Target, an adenylyltransferase/cytidyltransferase family protein from Myroides: MKTGITFIAFDHLHAGYISMLEEAKSQCDYLIVGLQTNPNNKKDYKVLTPKSLVERYIQLNACKYVDEIVPYITDQDLEDIMCSFNIDVRIIGEEYKGKNFTAKSYCLKKGIEIYYNKR

Starting design, a minibinder of 63 residues: MSEERKERVVRYWQRALRLFAPLMDEFIELSRRMSPREVAYAERQLRRLLRQLERNLEAVRRQ

Modelled complex:
């Protein structure tokens, strides 16, 4: 089983996000999606639950491409999630090609494939 | 994984589980505007989340 992971923050799950999730699912058999619970404060995990989180979770969980959802706030949370699973592919937007991003070095060290989502 | 890294990761999953209390508070408020069918659906999804978070914490503790 090939496990993929991607991390997102959104207000509404519009067609653009669904298209990106479809492409992500095409790269794996099991897609884990990290859902940012507080998009206004990525580094302060003490702000745990904005009111929109239930609605965003329900929307994302209804997407047929999503197999598991995990919440995160900070870059450290993202790195801790990466360590918690046997990840085969990290999916990230193509705007990060040639750039650094959270847990890139972890992916390279562990031999995790990095797939750059296209549009 | 080092014991220090494992303890940090376990604390992350414990925080994720504690998120469930304020999630349920939000769900209760939202449910006032939902049909019984919508409530049942949302509850099933939130229970799935809780079970997944619990399984992930247990899996990390066994590493």
């Amino acid at each position: 089983m090939k496990t993929g992971i991607t991390f997102i923050a959104f207000d509404h799950l519009h067609a653009g996000y669904i298209s990106m999730l479809e492409e992500a699912k095409s790269q794996c058999d099991y897609l884990i999606v990290g859902l940012q619970t507080n998009p206004n404060n990525k580094k302060d995990y003490k702000v745990l639950t904005p009111k929109s989180l239930v609605e965003r979770y329900i929307q994302l969980n209804a997407c047929k491409y999503v197999d598991e959802i995990v919440p995160y706030i900070t870059d450290q949370d993202l790195e801790d999630i990466m360590c918690s699973f046997n990840i085969d592919v990290r999916i990230i937007g193509e705007e990060y090609k040639g750039k650094n991003f959270t847990a890139k070095s972890y992916c390279l060290k562990k031999g995790i494939e990095i797939y750059y989502n296209k549009r | 994984m080092s014991e220090e890294r494992k303890e940090r990761v376990v604390r992350y999953w414990q925080r994720a589980l504690r998120l469930f209390a304020p999630l349920m508070d939000e769900f209760i408020e939202l449910s006032r505007r939902m049909s019984p069918r919508e409530v049942a659906y949302a509850e099933r999804q939130l229970r799935r989340l809780l079970r997944q978070l619990e399984r992930n914490l247990e899996a990390v503790r066994r590493q």

The binder lays two helices against the target. Helix 1 runs from the acidic patch at target D77 and D80, past P71, to L53 and V54, while helix 2 returns along target Y57, N61, E68, S84 and F85. Every structure and outcome here is a computed prediction, untested by experiment. Each step mutates the current lead, the best design so far, which at first is the starting design.

## Step 1: Y12P and E26D

Binder Y12 hydrogen-bonds to the backbone of target P71 and packs on D77, D80 and I81, while binder E26 touches target K51 and V54, bonding to the V54 backbone. Does Y12P with E26D at least match the current lead? No, it is predicted to fall far short.

The binder shifts. D26 still bonds to target V54 and adds S52, but P12 keeps only target D80 and I81. Proline lacks tyrosine's hydroxyl and disrupts helices, which makes it the likelier culprit.

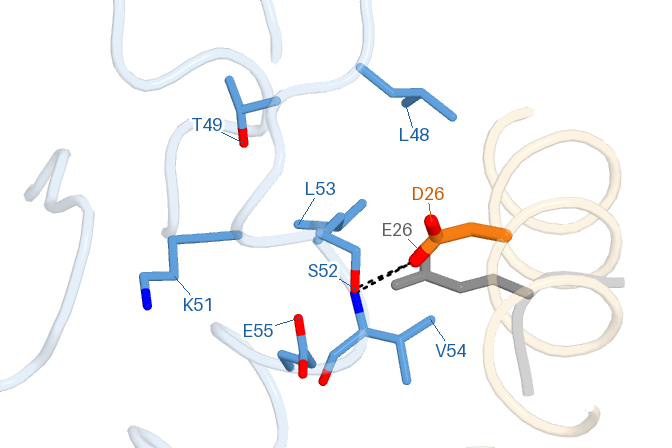
E26D near target S52 and V54, with the old side chain gray, the new one orange and target residues blue. The close-ups each come from a single predicted structure, whose polar contacts are dashed; a bond that most other predictions lack is treated as absent in the text.

## Step 2: L46D and L49E

Both binder leucines rest on target Y57. With L46D and L49E, would the binder lose its grip? Yes, its predicted grip loosens greatly.

No reliable pose emerges. Carboxylates are costly to bury, so they probably make poor cover for an aromatic ring.

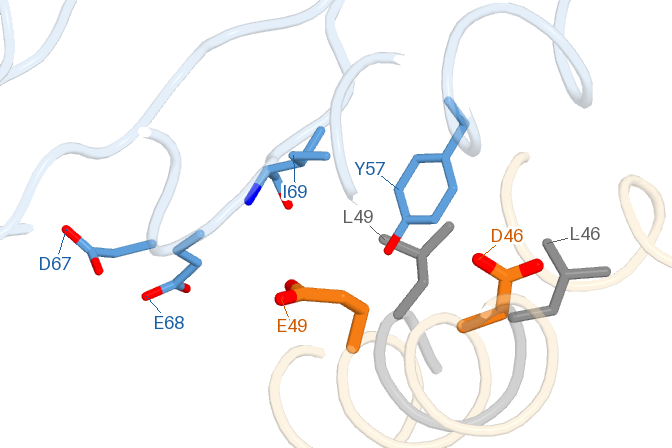
L46D and L49E beside target Y57 and E68.

## Step 3: Y12M and P22G

Y12M replaces the tyrosine that bonds to target P71, and P22G changes a binder residue with no lasting target contact. Is affinity gained or lost? The prediction is a loss.

M12 still packs on target D77, D80 and I81, but the hydrogen bond is gone, and binder L19 leaves target L53. G22 makes no steady contact. Filling the space at position 12 is apparently not enough.

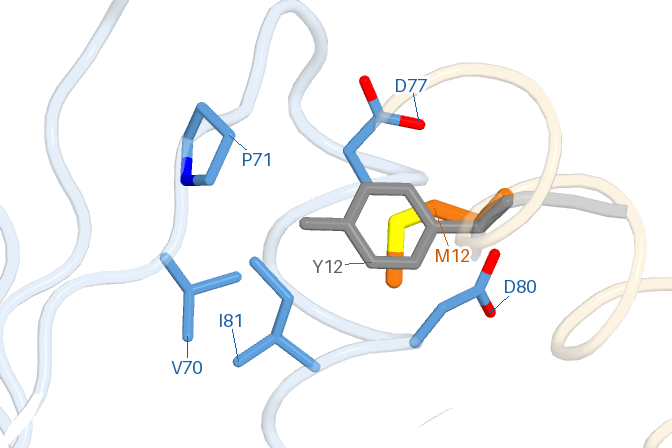
Y12M among target P71, D77, D80 and I81.

## Step 4: Y12L and R48K

Y12L again replaces that tyrosine, while R48K changes an arginine bonded to target N61 and the D67 backbone. Does this variant bind more tightly? No, predicted binding is much weaker.

L12 keeps the packing without the bond to target P71, and K48 only grazes target Y57 and N61. Lysine preserves the charge but has less reach and fewer donors than arginine, so both mutations may contribute.

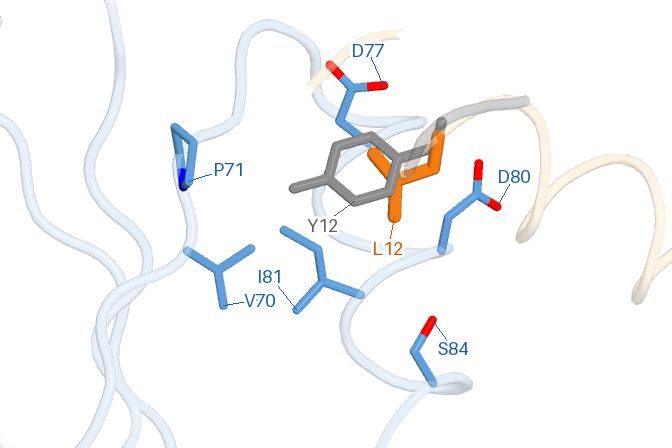
Y12L among target P71, D77, D80 and I81.

## Step 5: P22L and L46H

Binder P22 sits clear of the target, and L46 lies on target Y57. After P22L and L46H, how well does the design bind? Probably less well than before.

Neither new residue holds a contact. Along binder helix 1, F20 takes over target L53 and P71 from L19, and F27 takes V54 from L23. Replacing the proline may have reshaped the helix, though the polar histidine could also be responsible.

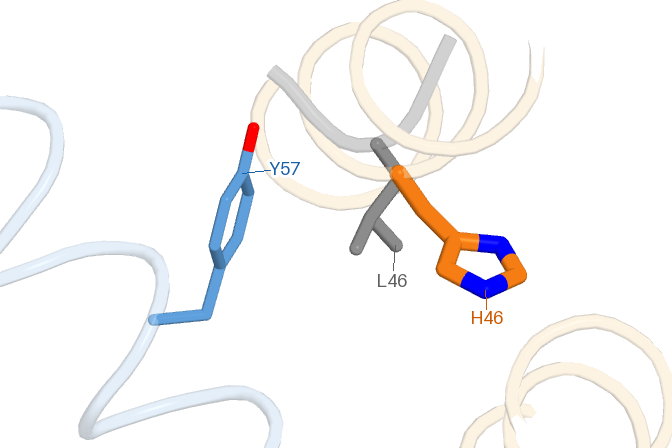
L46H beside target Y57.

## Step 6: L19I and E26Y

Binder L19 packs on target L53 and P71, and E26 bonds to the target V54 backbone. Do L19I and E26Y improve binding? No, they are predicted to make it far worse.

I19 moves to target I73, and Y26 lies on target P50 with no backbone bond. Glutamate likely suits this spot because its carboxylate accepts hydrogen bonds from exposed amides at the start of a target helix.

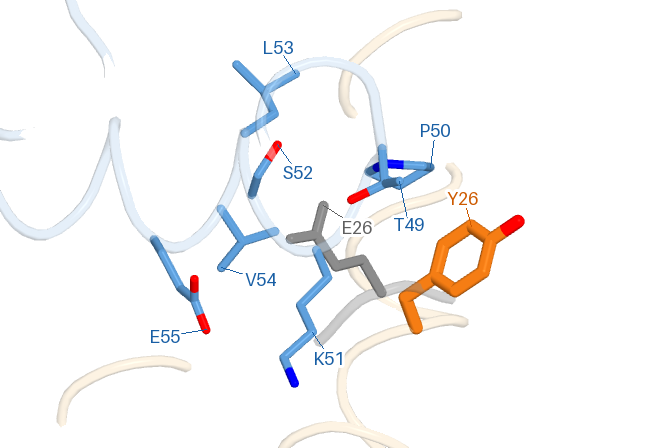
E26Y near target P50, S52 and V54.

## Step 7: Y12H and L53F

Binder Y12 and binder L53 both meet target P71, the first by a hydrogen bond and the second by packing. Can Y12H with L53F equal the current lead? No, the prediction puts it far behind.

The binder has no dependable placement. Histidine may be too short to make tyrosine's bond, and phenylalanine may crowd the interface.

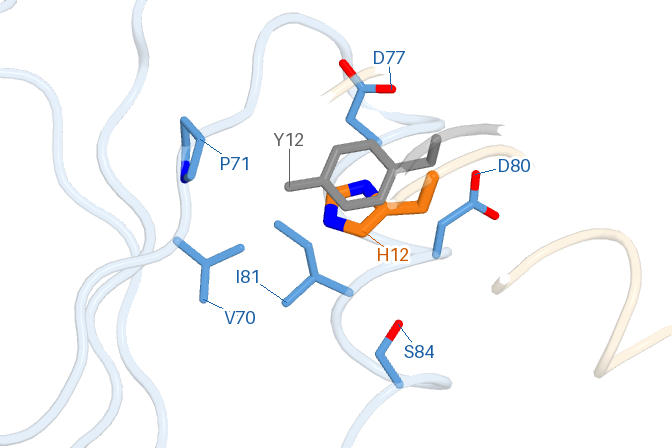
Y12H near target P71, D77 and I81.

## Step 8: P22A and E26I

P22A changes the proline that stays off the target, and E26I replaces the glutamate at target K51 and V54. Would the grip loosen? Yes, it is expected to.

A22 makes no steady contact, and I26, unable to hydrogen-bond through its side chain, settles on target P50. Binder F20 again moves onto target L53 and P71. Hydrophobic contact seems a poor trade for the backbone bond.

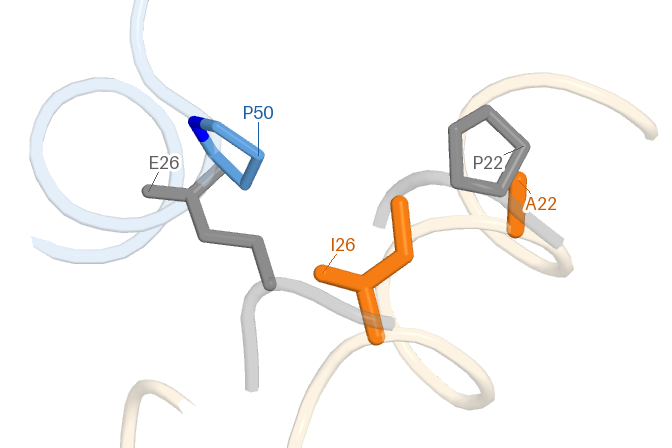
E26I and P22A with target P50, the old binder overlaid on the new pose.

## Step 9: L19H and L49D

Binder L19 covers target L53 and P71, and binder L49 covers target Y57. Do L19H and L49D raise or lower affinity? They lower it, as modelled.

H19 touches target T37 and L53 but leaves P71. D49 stays on target Y57 and bonds to N61, while binder Q45 loses its bonds to both. The new bond thus displaces existing ones, and burying polar groups probably adds a cost.

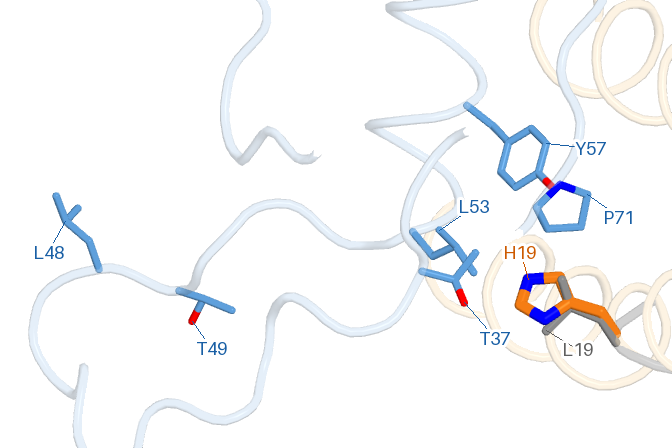
L19H near target T37, L53 and P71.

## Step 10: E26P and Q63L

Binder E26 holds the target V54 backbone, whereas the terminal Q63 only brushes target C83 and S84. Is binding tighter with E26P and Q63L? No, it is computed to be far weaker.

No trustworthy pose is found. Proline removes the carboxylate and may bend helix 1, a likelier cause than a change at the chain's tip.

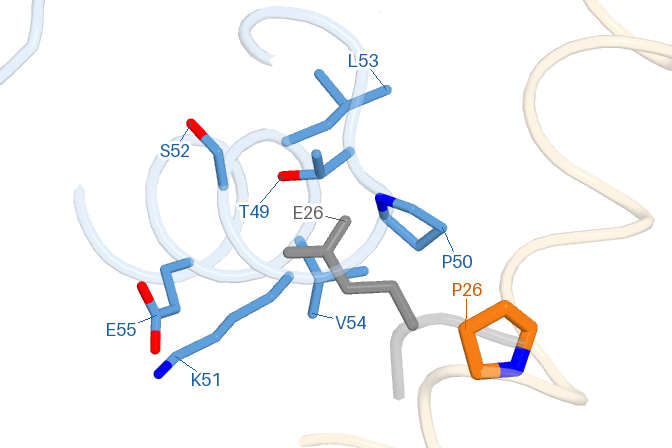
E26P near target S52, L53 and V54.

## Step 11: R15Y and Q63N

Binder R15 forms a salt bridge with target D77, and Q63 skims target C83 and S84. How well does the design bind after R15Y and Q63N? Probably far less well.

Y15 packs on target I73, and N63 has no stable contact. The lost charge pair is the natural suspect, since a neutral ring cannot balance this acidic patch.

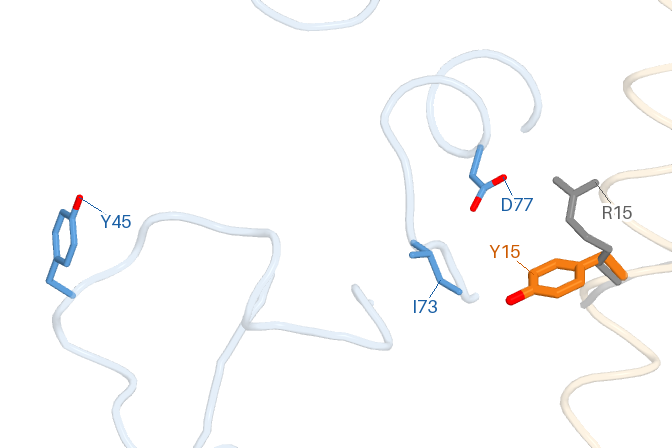
R15Y near target I73 and D77.

## Step 12: P22I and N56F

Binder P22 has no regular partner, while N56 bonds to target E68 and packs on F85. Do P22I and N56F help binding? No, predicted binding suffers badly.

The pose becomes too uncertain to read. Phenylalanine cannot donate a hydrogen bond to target E68 and may be too bulky here, though P22I could share the blame.

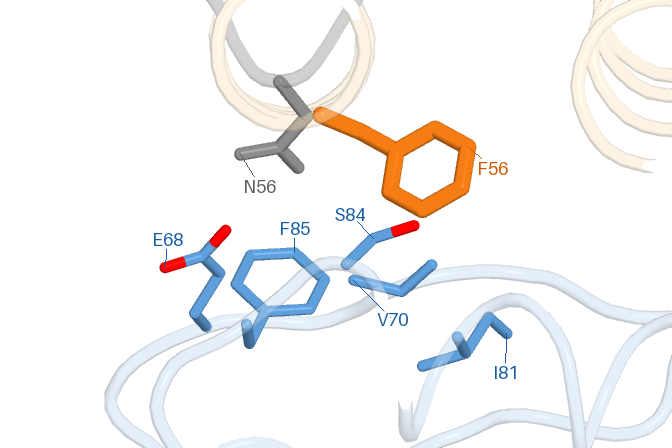
N56F near target E68, S84 and F85.

## Step 13: L23Y and Q45I

Binder L23 packs on target L53 and V54, and Q45 bonds to target Y57 and N61. Does L23Y with Q45I reach the standard of the current lead? No, it is predicted to miss by a wide margin.

No credible pose remains. A rigid tyrosine may overfill the hydrophobic patch, and isoleucine has no amide to offer target N61.

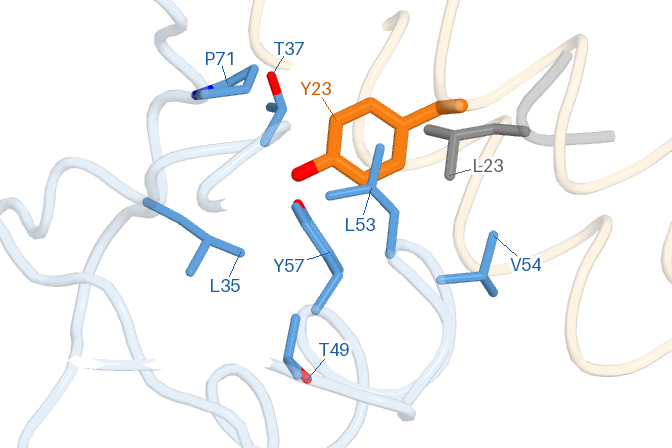
L23Y near target L53, V54 and Y57.

## Step 14: R8Q and A59R

Binder R8 leans on target Q76, and A59 makes no steady contact. Would R8Q and A59R cost the binder its grip? No, the predicted grip tightens, and both mutations enter the current lead.

Q8 only grazes target D80, but R59 bonds to the backbone of target S84 and packs on F85. Binder R5 also gains a bond to the target E79 backbone. Arginine's reach plausibly extends the interface, although neither mutation is tested alone.

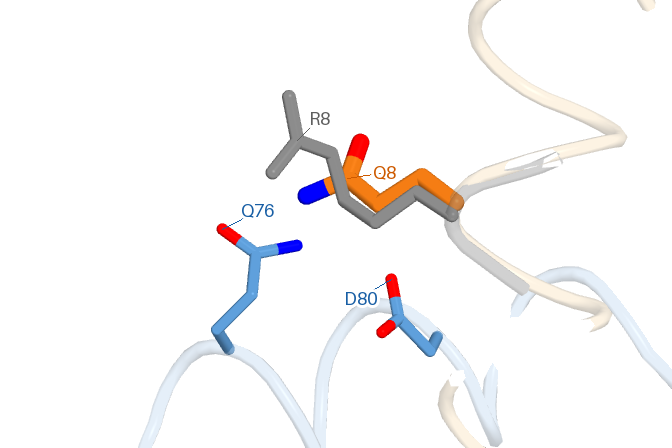
R8Q near target Q76 and D80.

## Step 15: E26T and Q52K

In the current lead, binder E26 packs on target S52 and V54 and bonds to the L53 backbone, while binder Q52 hardly meets target E68. Do E26T and Q52K gain or lose affinity? They are predicted to lose it.

K52 packs on target E68 without a salt bridge, and T26 touches only target P50. Binder R48 also loses its bond to target D67. Threonine is polar, but seems unable to reproduce glutamate's hold on the backbone.

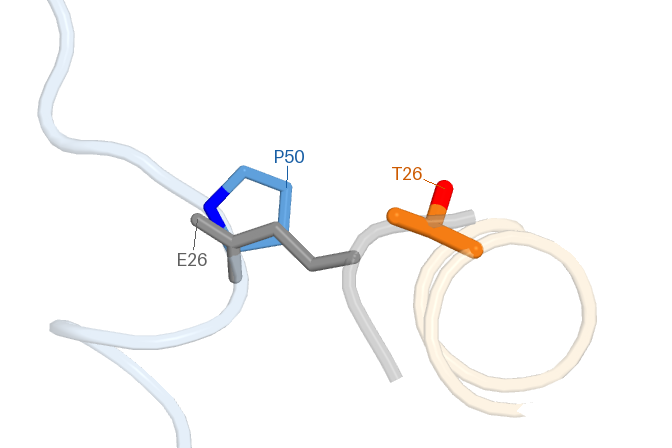
E26T with target P50, the old binder overlaid on the new pose.

## Step 16: P22G and L23M

Binder P22 remains off the target, and its neighbour L23 packs on target L53 and V54. Does P22G with L23M bind more tightly than the current lead? Yes, tighter binding is predicted, and both mutations are kept.

M23 retains both partners and reaches target Y57, which binder L46 gives up. Binder L19 trades target L53 for I73, and G22 still has no steady contact. Flexible methionine probably fits this patch well. P22G also appears in the weaker step 3 variant, so its contribution is unresolved.

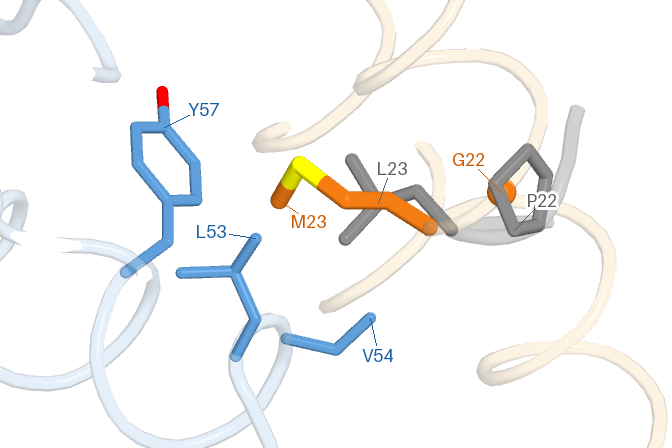
L23M and P22G near target L53, V54 and Y57.

## What this target wants

The best design carries R8Q, P22G, L23M and A59R. It is predicted to bind far better than the start, with a confidently modelled interface.

Final sequence: MSEERKEQVVRYWQRALRLFAGMMDEFIELSRRMSPREVAYAERQLRRLLRQLERNLERVRRQ

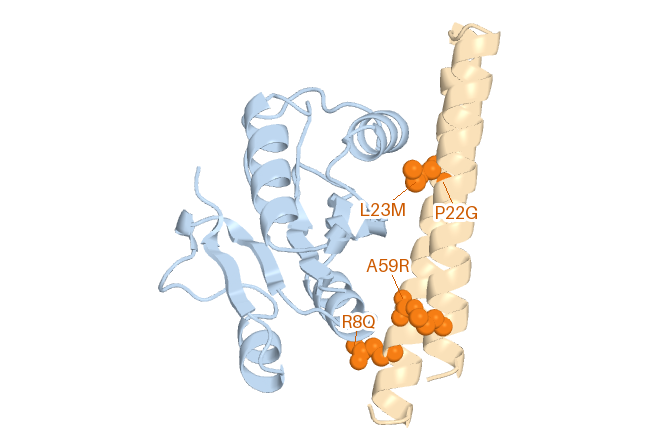
The final complex, with the target pale blue, the binder pale orange and side chains that differ from the start as orange spheres.

Because mutations come in pairs, preferences at single positions remain inferences. On binder helix 1, the predictions favor arginines at 5 and 15 against the target's acidic D77 and D80. They favor tyrosine at 12 and glutamate at 26, both bonding to target backbone, and every variant replacing either falls behind. Hydrophobic side chains carry the packing: W13 on target V70, S84 and F85, L19 on P71 and I73, and a flexible M23 across L53, V54 and Y57.

On binder helix 2, they favor leucine at 49 against target Y57, with hydrogen-bond donors around it: Q45 for target N61, R48 for the D67 backbone, N56 for E68 and R59 for the S84 backbone.

The predictions argue against new prolines in helix 1, acids facing target Y57, bulky rings at binder positions 23, 53 and 56, and giving up a well-placed hydrogen bond or salt bridge for packing alone.